# A nanobody against a PadR domain, side chain by side chain

A tryptophan on a β-strand marks this site on the target, a transcription regulator PadR N-terminal domain-containing protein from Alicyclobacillaceae. Its broad indole ring offers both a packing surface and a hydrogen-bond donor.

Target sequence: MAKERSVPGKQNRHLPAFLLLFLTEQDAHGGALWNQISAIMPDHWEIDSGAVYRVLRDLEERGCVTSYWNTDDAGPAKRLYHLTETGQRELHLWYEDIKIRKRNLELFIQKYDSYYP

Starting nanobody (VHH): QVQLVESGGGLVQPGGSLRLSCAASGRGASDLSRSWKAWFRQAPGQGLEAVATISASDSTTYYADSVKGRFTISRDNSKNTLYLQMNSLRAEDTAVYYCAAIPADNPENQYWGQGTLVTVSS

A model of the two together, with the target as the first chain:
């Protein structure tokens, strides 16, 4: 059962990193990316689909992705996003930053656990 | 609901020009400012091709290689109208042209016009 989050702070800081990561495998439309991020998040963390589209807009403005229409399928036209070389470089910077943050969070948990066995 | 209506199609000689208009009307038409605006076309026996696009966010324009330098997409938000200026027309531009508004934050909820026929023939 999903639980309501009670701590203050941003929940979507790493959304750009995950979108760039998912685009590494293949081009995708925003709905597919939203589904991918939602599938890996804890049940009690909700990602607003509007946030996905706002981040994609920012990434395109900064040259990290490009986009184009796909009309090959029956049904609605889809705006597909493609990861650029600039986006790959930004993804690597995110990866290095995330490694540092992961280590810091592990130390926090270890310290907490030492107080509350 | 929102309706898109194209106009300005017709018969034109090669090398000529046409200007297509796409007027949005109905409840919610003014809320389409955050939509991708685009012209698509379909020639006889061909699939649907994206011709020109205005980005939902920053109004950046994109064009198919086959029309780049000859076609110009523009819009007038005060009239809820999208335009396609087509210059130096060729026989290969003969198609039904469709306008579309595709909301950036809800892209499954797309609005399409009925289409307007452009025939380029001597």

Nothing here is measured in a lab: the structures are predicted, and each effect is judged from the computed interface. Numbering runs sequentially along each chain and follows no antibody scheme.

The tryptophan is target Trp69. In the starting design it is surrounded by binder Trp36 and Ala38 from CDR1, Thr53 from CDR2, Ile102 from CDR3, and framework residues Phe40 and Ala50. Each round modifies the current lead, the best design so far, and is compared with it.

## The charged helix and the loop at target Pro76

Round 1 makes Asp58→Gly in CDR2, and the predicted effect is strongly negative. Binder Asp58 lies near target Glu61, so removing its charge might seem to relieve repulsion. Yet the variant cannot be placed reliably on the target. The contacts do not explain this, though glycine may make the loop too flexible.

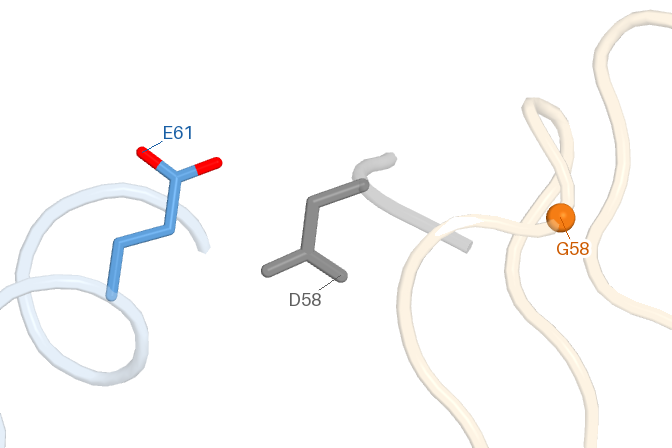
Asp58→Gly near target Glu61, with the variant overlaid on the earlier pose, the old side chain in gray, the new residue in orange and the target in blue. In every panel, a dashed line is a polar contact in that particular model; the text counts only contacts that most of the models share.

Round 2 combines Trp36→Tyr in CDR1 with Ser57→Gln and Asp58→Gly in CDR2, and scores far below the current lead. Binder Trp36 normally rests against target Trp69 and Arg79, and binder Ser57 against target Arg57. No dependable binding geometry emerges for the variant. Since Asp58→Gly is damaging alone, the other substitutions cannot be judged here.

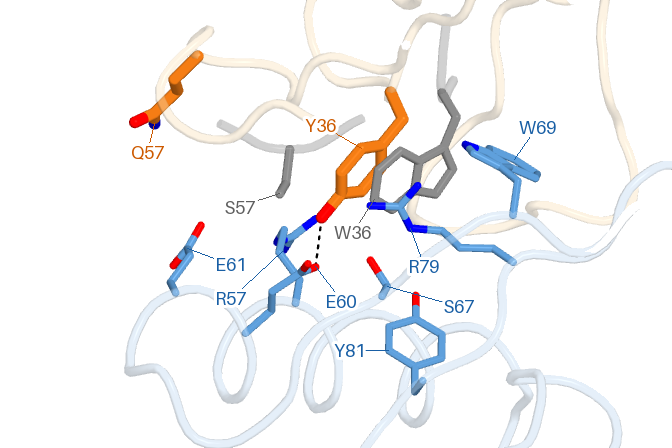
Trp36→Tyr and Ser57→Gln among target residues including Arg57, Trp69 and Arg79.

In round 3, Gln110→Lys in CDR3 is expected to reduce affinity sharply. The glutamine lies against target Pro76 and hydrogen-bonds to the backbone of Ala77, whereas with lysine the binder's placement is uncertain. A neutral amide probably suits this loop better than a charged amine close to target Lys78 and Arg79.

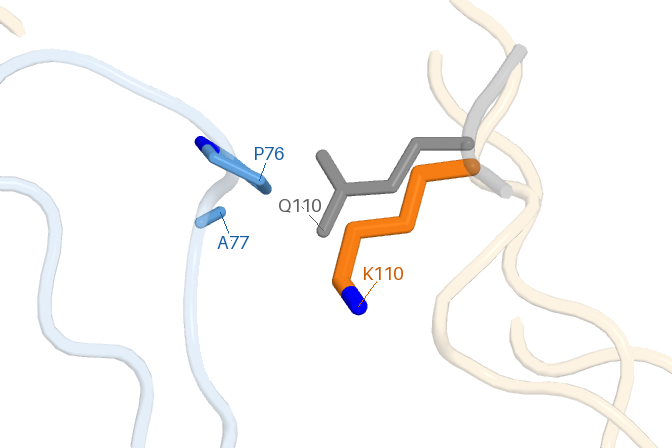
Gln110→Lys beside target Pro76 and Ala77, with the variant overlaid on the earlier pose.

Round 4, Tyr62→Asn in CDR2, scores far below the current lead. The tyrosine hydrogen-bonds to target Glu60, and the asparagine variant yields no trustworthy complex. Asparagine can also donate hydrogen bonds, but plausibly lacks the necessary reach and ring surface. The starting design remains the lead.

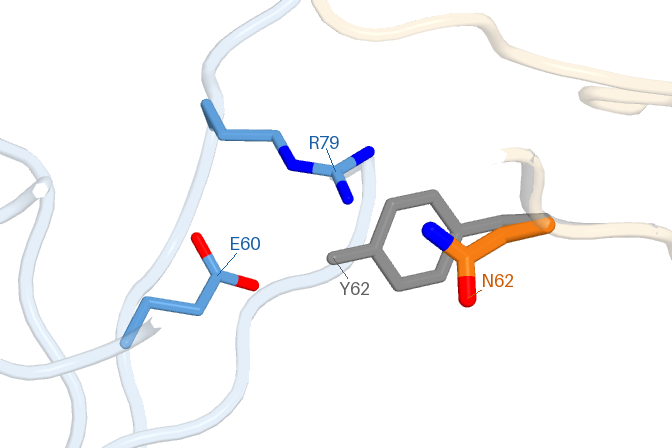
Tyr62→Asn near target Glu60 and Arg79, with the variant overlaid on the earlier pose.

Round 5 introduces Thr60→Phe in CDR2, which is expected to enhance affinity. The threonine has no consistent partner, while phenylalanine lies against target Arg57, whose long chain and flat guanidinium group suit an aromatic neighbor.

The wider interface shifts too. Binder Asp58 gains packing and a salt bridge with target Arg57, binder Tyr62 settles against target Glu60, and binder Arg34 no longer sits near the like charge of Arg57. These changes apparently outweigh the loss of binder Leu48's backbone hydrogen bond to target Thr71 and of binder Pro107's contact with target Tyr53. Phe60 is carried forward.

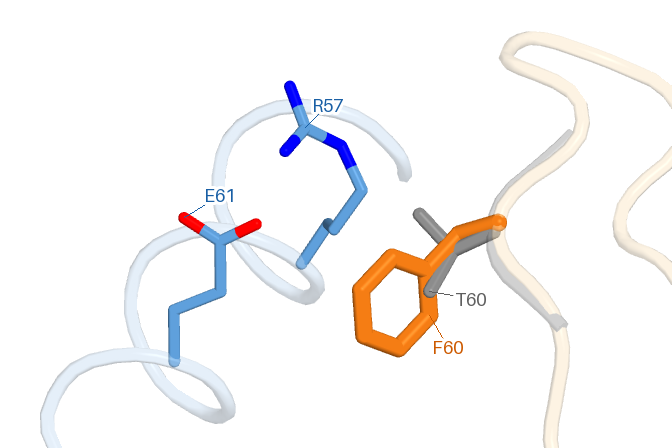
Thr60→Phe beside target Arg57 and Glu61, with the old binder overlaid on the new pose.

## Target Tyr53 and the surrounding helices

Round 6 joins Ser55→Tyr and Phe60→Trp in CDR2 with Asp105→Leu in CDR3, and the predicted effect is positive. Binder Tyr55 reaches target Tyr53, where serine made no lasting contact. The ring at binder position 60 trades contact with target Arg57 for Glu61. Binder position 105 gives up a hydrogen bond to target Tyr53 and instead covers Gly30, Gly31 and Ser49, while binder Glu108 leaves target Pro76.

Glycines leave backbone exposed for a nonpolar side chain to lie on, so better packing is a reasonable explanation, although no single substitution can take the credit. All three enter the current lead.

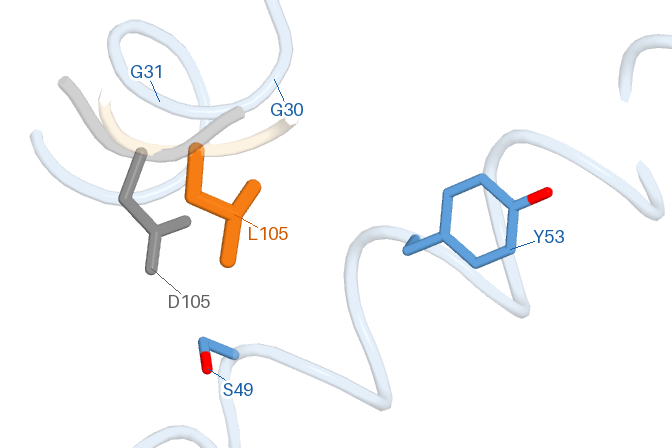
Asp105→Leu with target Gly30, Gly31, Ser49 and Tyr53.

In round 7, Arg34→Lys in CDR1 leaves predicted affinity about unchanged. The arginine sits near the like charge of target Arg54, and the lysine only grazes target Ser49. Both are positive, so the swap says little about whether charge matters here. Binder Arg34 stays.

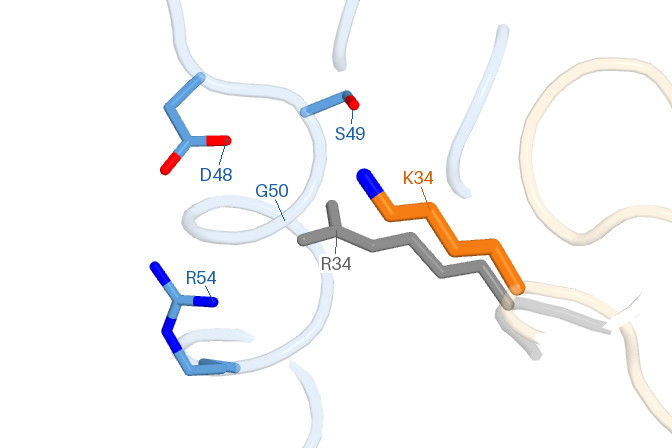
Arg34→Lys near target Asp48, Ser49, Gly50 and Arg54.

Round 8 makes Tyr55→Asn, with a strongly negative predicted effect. Without the ring that meets target Tyr53, the nanobody has no convincing docked position. This isolated change suggests that the current lead depends on packing at binder position 55, which a small polar amide supplies poorly.

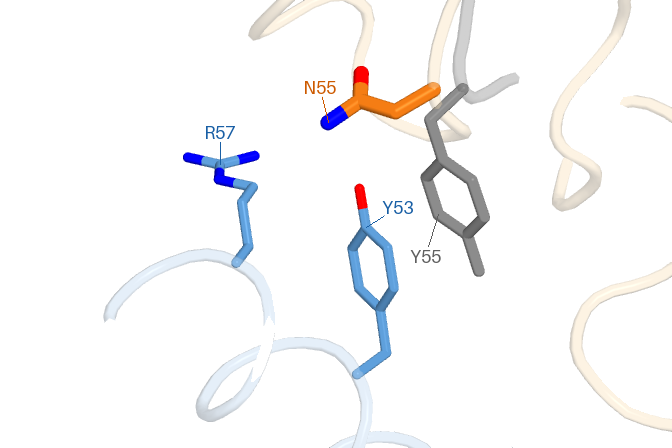
Tyr55→Asn beside target Tyr53 and Arg57, with the variant overlaid on the earlier pose.

Round 9 brings together Trp36→Tyr, Asp58→Tyr and Tyr62→Pro, and scores far below the current lead. Binder Tyr36 keeps target Trp69 and Arg79 and adds a hydrogen bond to Tyr81, but loses Tyr53. Binder Tyr58 contacts target Arg57 and Glu61, hydrogen-bonding to the latter, at the cost of aspartate's salt bridge to Arg57 and hydrogen bond to Tyr53. Binder Pro62 loses target Glu60 and scarcely reaches Arg79. The new hydrogen bonds seem not to repay these losses, but the blame cannot be divided.

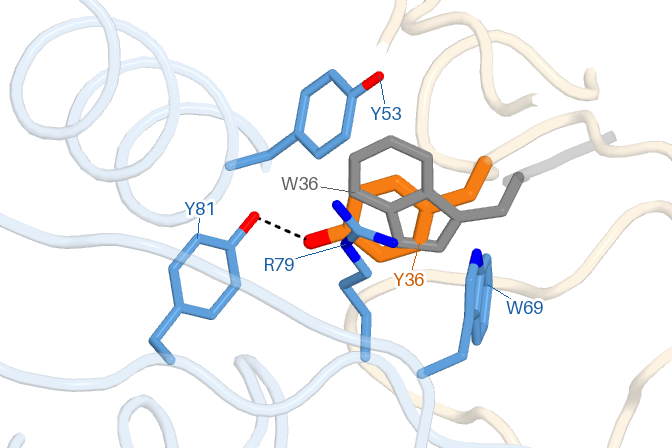
Trp36→Tyr among target Tyr53, Trp69, Arg79 and Tyr81.

Round 10, Tyr62→Phe, scores about level with the current lead. Removing the hydroxyl removes the hydrogen bond to target Glu60, yet the ring still lies against Glu60 and Arg79, and binder Trp60 gains contact with Glu60. Read alongside round 4, this suggests that the ring matters more than its hydroxyl. The lead keeps Tyr62.

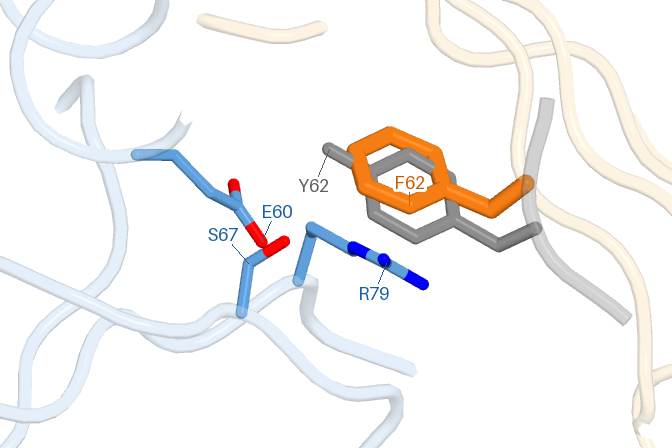
Tyr62→Phe with target Glu60, Ser67 and Arg79.

In round 11, Ala38→Tyr, Tyr55→Trp and Leu105→Gln are together expected to reduce affinity greatly. In the lead, these positions meet target Trp69, Tyr53 and the patch of Gly30, Gly31 and Ser49, respectively. The variant's arrangement is too uncertain to read. Crowding at Trp69 is one possible cause, since tyrosine needs much more room than alanine.

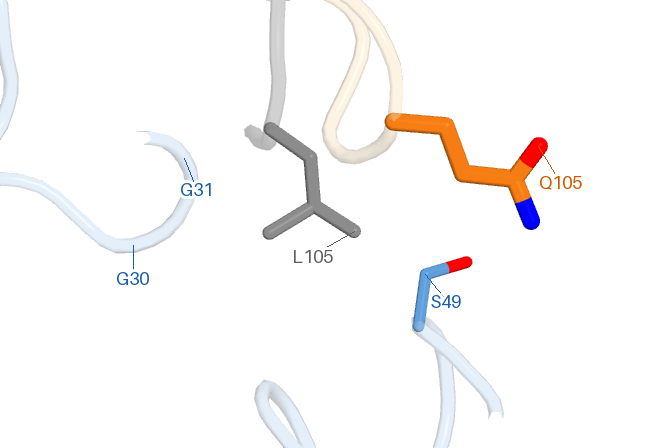
Leu105→Gln near target Gly30, Gly31 and Ser49, with the variant overlaid on the earlier pose.

Round 12 combines Tyr55→Arg, Tyr62→Leu and Ile102→Phe, and the predicted effect is large and negative. The binder loses the rings facing target Tyr53, Glu60 and Arg79, and gains bulk at a position facing Trp69. Arginine may also bring positive charge near target Arg57. With no reliable model of the complex, these remain possible causes only.

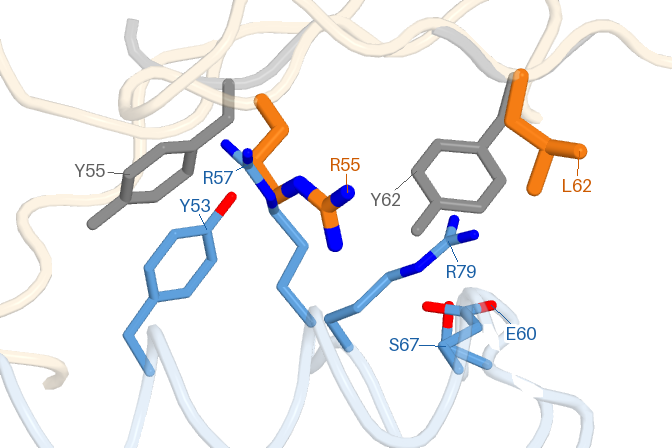
Tyr62→Leu and Tyr55→Arg near target Tyr53, Arg57, Glu60 and Arg79, with the variant overlaid on the earlier pose.

## The target's glycine pair and the rim of Trp69

Round 13 makes Ala104→Leu in CDR3 and scores above the current lead. Alanine only brushes target His29, Gly30 and Gly31. Leucine fits against target Gly30 and Tyr53, and its backbone hydrogen-bonds to the backbone of Gly31. The longer side chain plausibly fills a gap and seats the loop for that bond. Binder Asp58 also gains packing against target Tyr53, while binder Leu105 loses target Ser49. Leu104 is carried forward.

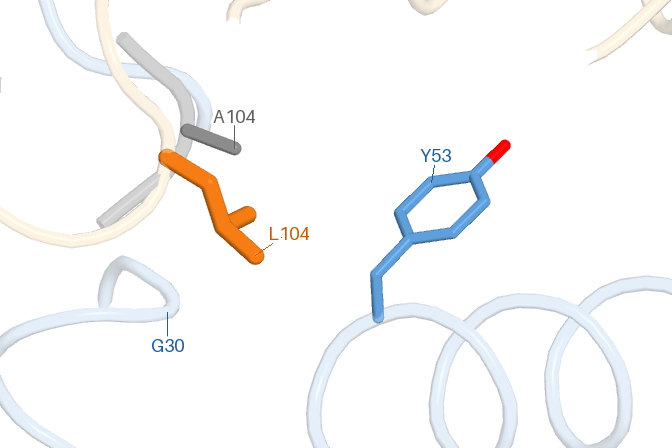
Ala104→Leu with target Gly30 and Tyr53.

In round 14, Thr53→Trp, Tyr55→Val and Leu105→Thr are expected to reduce affinity. Binder Trp53 touches target Trp69 and Arg79 but lacks threonine's hydrogen bond to Trp69. Binder Val55 still meets target Tyr53, and binder Thr105 keeps target Trp34 while losing Gly31. Elsewhere, binder Ala38 parts from target Trp69, and binder Tyr62 from target Glu60. The added bulk may displace its neighbors, although the two smaller side chains could also contribute.

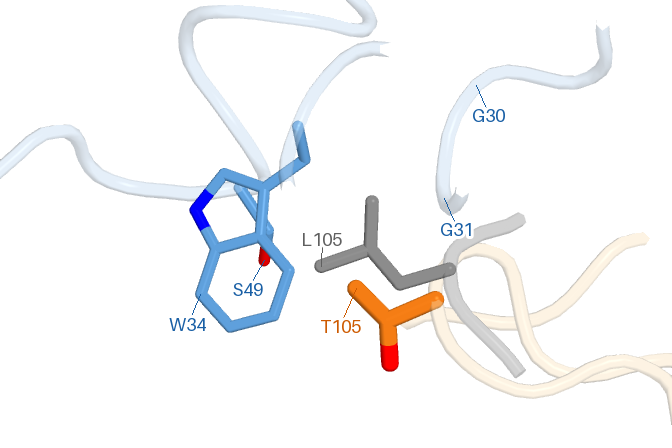
Leu105→Thr with target Gly30, Gly31, Trp34 and Ser49.

Round 15 applies Tyr62→Phe to the lead that now carries Leu104, and the predicted effect is neutral. Phenylalanine stays against target Glu60, without the hydrogen bond or the contact with Arg79. The hydroxyl again appears dispensable, and the substitution is not adopted.

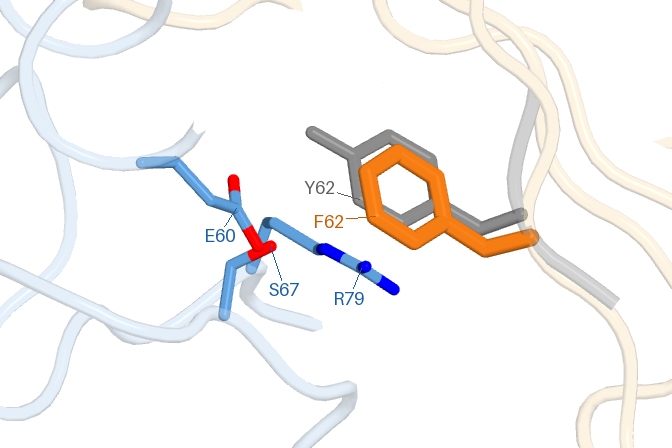
Tyr62→Phe beside target Glu60, Ser67 and Arg79.

Round 16 makes Arg34→Thr, Thr53→Ile and Tyr55→Trp, and scores far below the current lead. Binder Thr34 preserves arginine's hydrogen bond to target Ser49 and adds packing there, and binder Trp55 still meets target Tyr53. Binder Ile53 touches target Trp69, but its side chain cannot hydrogen-bond.

Binder Leu104 and Leu105 gain contact with target Val52 and Ser49, respectively. Against that, binder Ala38 loses target Trp69, binder Trp60 loses target Glu61, and binder Tyr62 loses its hydrogen bond to target Glu60. Both variants that replace binder Thr53 lose its bond to Trp69 and fare worse, which hints at a role for it, though neither isolates the change.

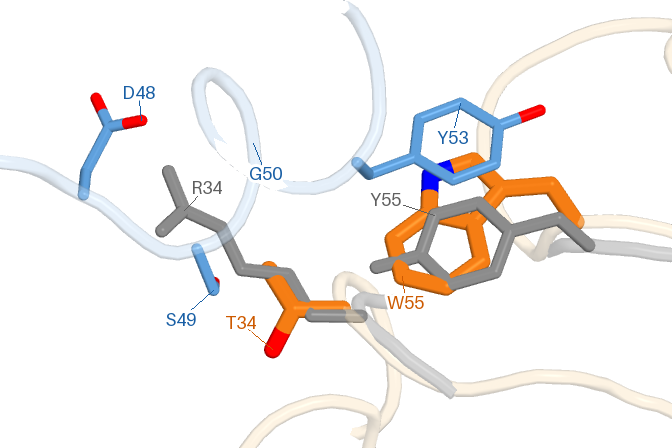
Arg34→Thr and Tyr55→Trp with target Asp48, Ser49, Gly50 and Tyr53.

## The interface as a whole

The best design is the lead from round 13. It carries Ser55→Tyr, Thr60→Trp, Ala104→Leu and Asp105→Leu, and scores far above the start.

Final sequence: QVQLVESGGGLVQPGGSLRLSCAASGRGASDLSRSWKAWFRQAPGQGLEAVATIYASDSWTYYADSVKGRFTISRDNSKNTLYLQMNSLRAEDTAVYYCAAIPLLNPENQYWGQGTLVTVSS

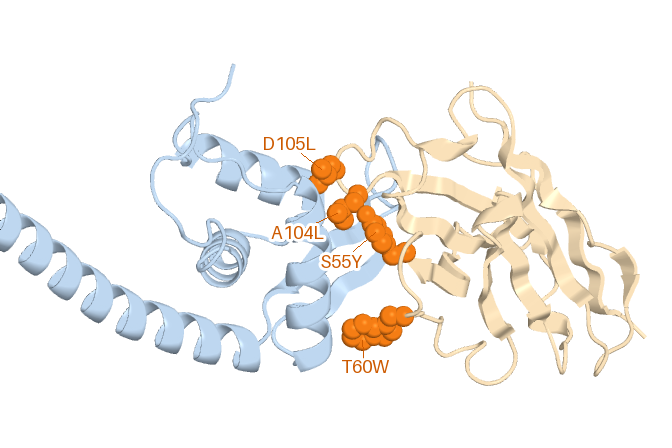
The final complex, with the target in pale blue, the binder in pale orange and the side chains that differ from the start as orange spheres.

The predictions favor a binder that encloses target Trp69 with Trp36, Ala38, Phe40, Ala50, Ile102 and a small hydrogen-bonding Thr53. Variants with extra bulk at binder positions 38, 53 or 102 score lower, though always in company with other substitutions.

Along the target helix from Tyr53 to Glu61, they favor aromatic side chains in CDR2: tyrosine at 55, phenylalanine or tryptophan at 60, and tyrosine or phenylalanine at 62. Among these rings, binder Asp58 supplies the countercharge to target Arg57. In CDR3, they favor leucines at 104 and 105 over the target's glycine pair, with the clearer evidence for 104, and glutamine at 110 against the target loop at Pro76 and Ala77.

The substitutions that the predictions most clearly advise against are asparagine at binder position 55 or 62, glycine at 58 and lysine at 110, each of which is expected to cost much affinity on its own.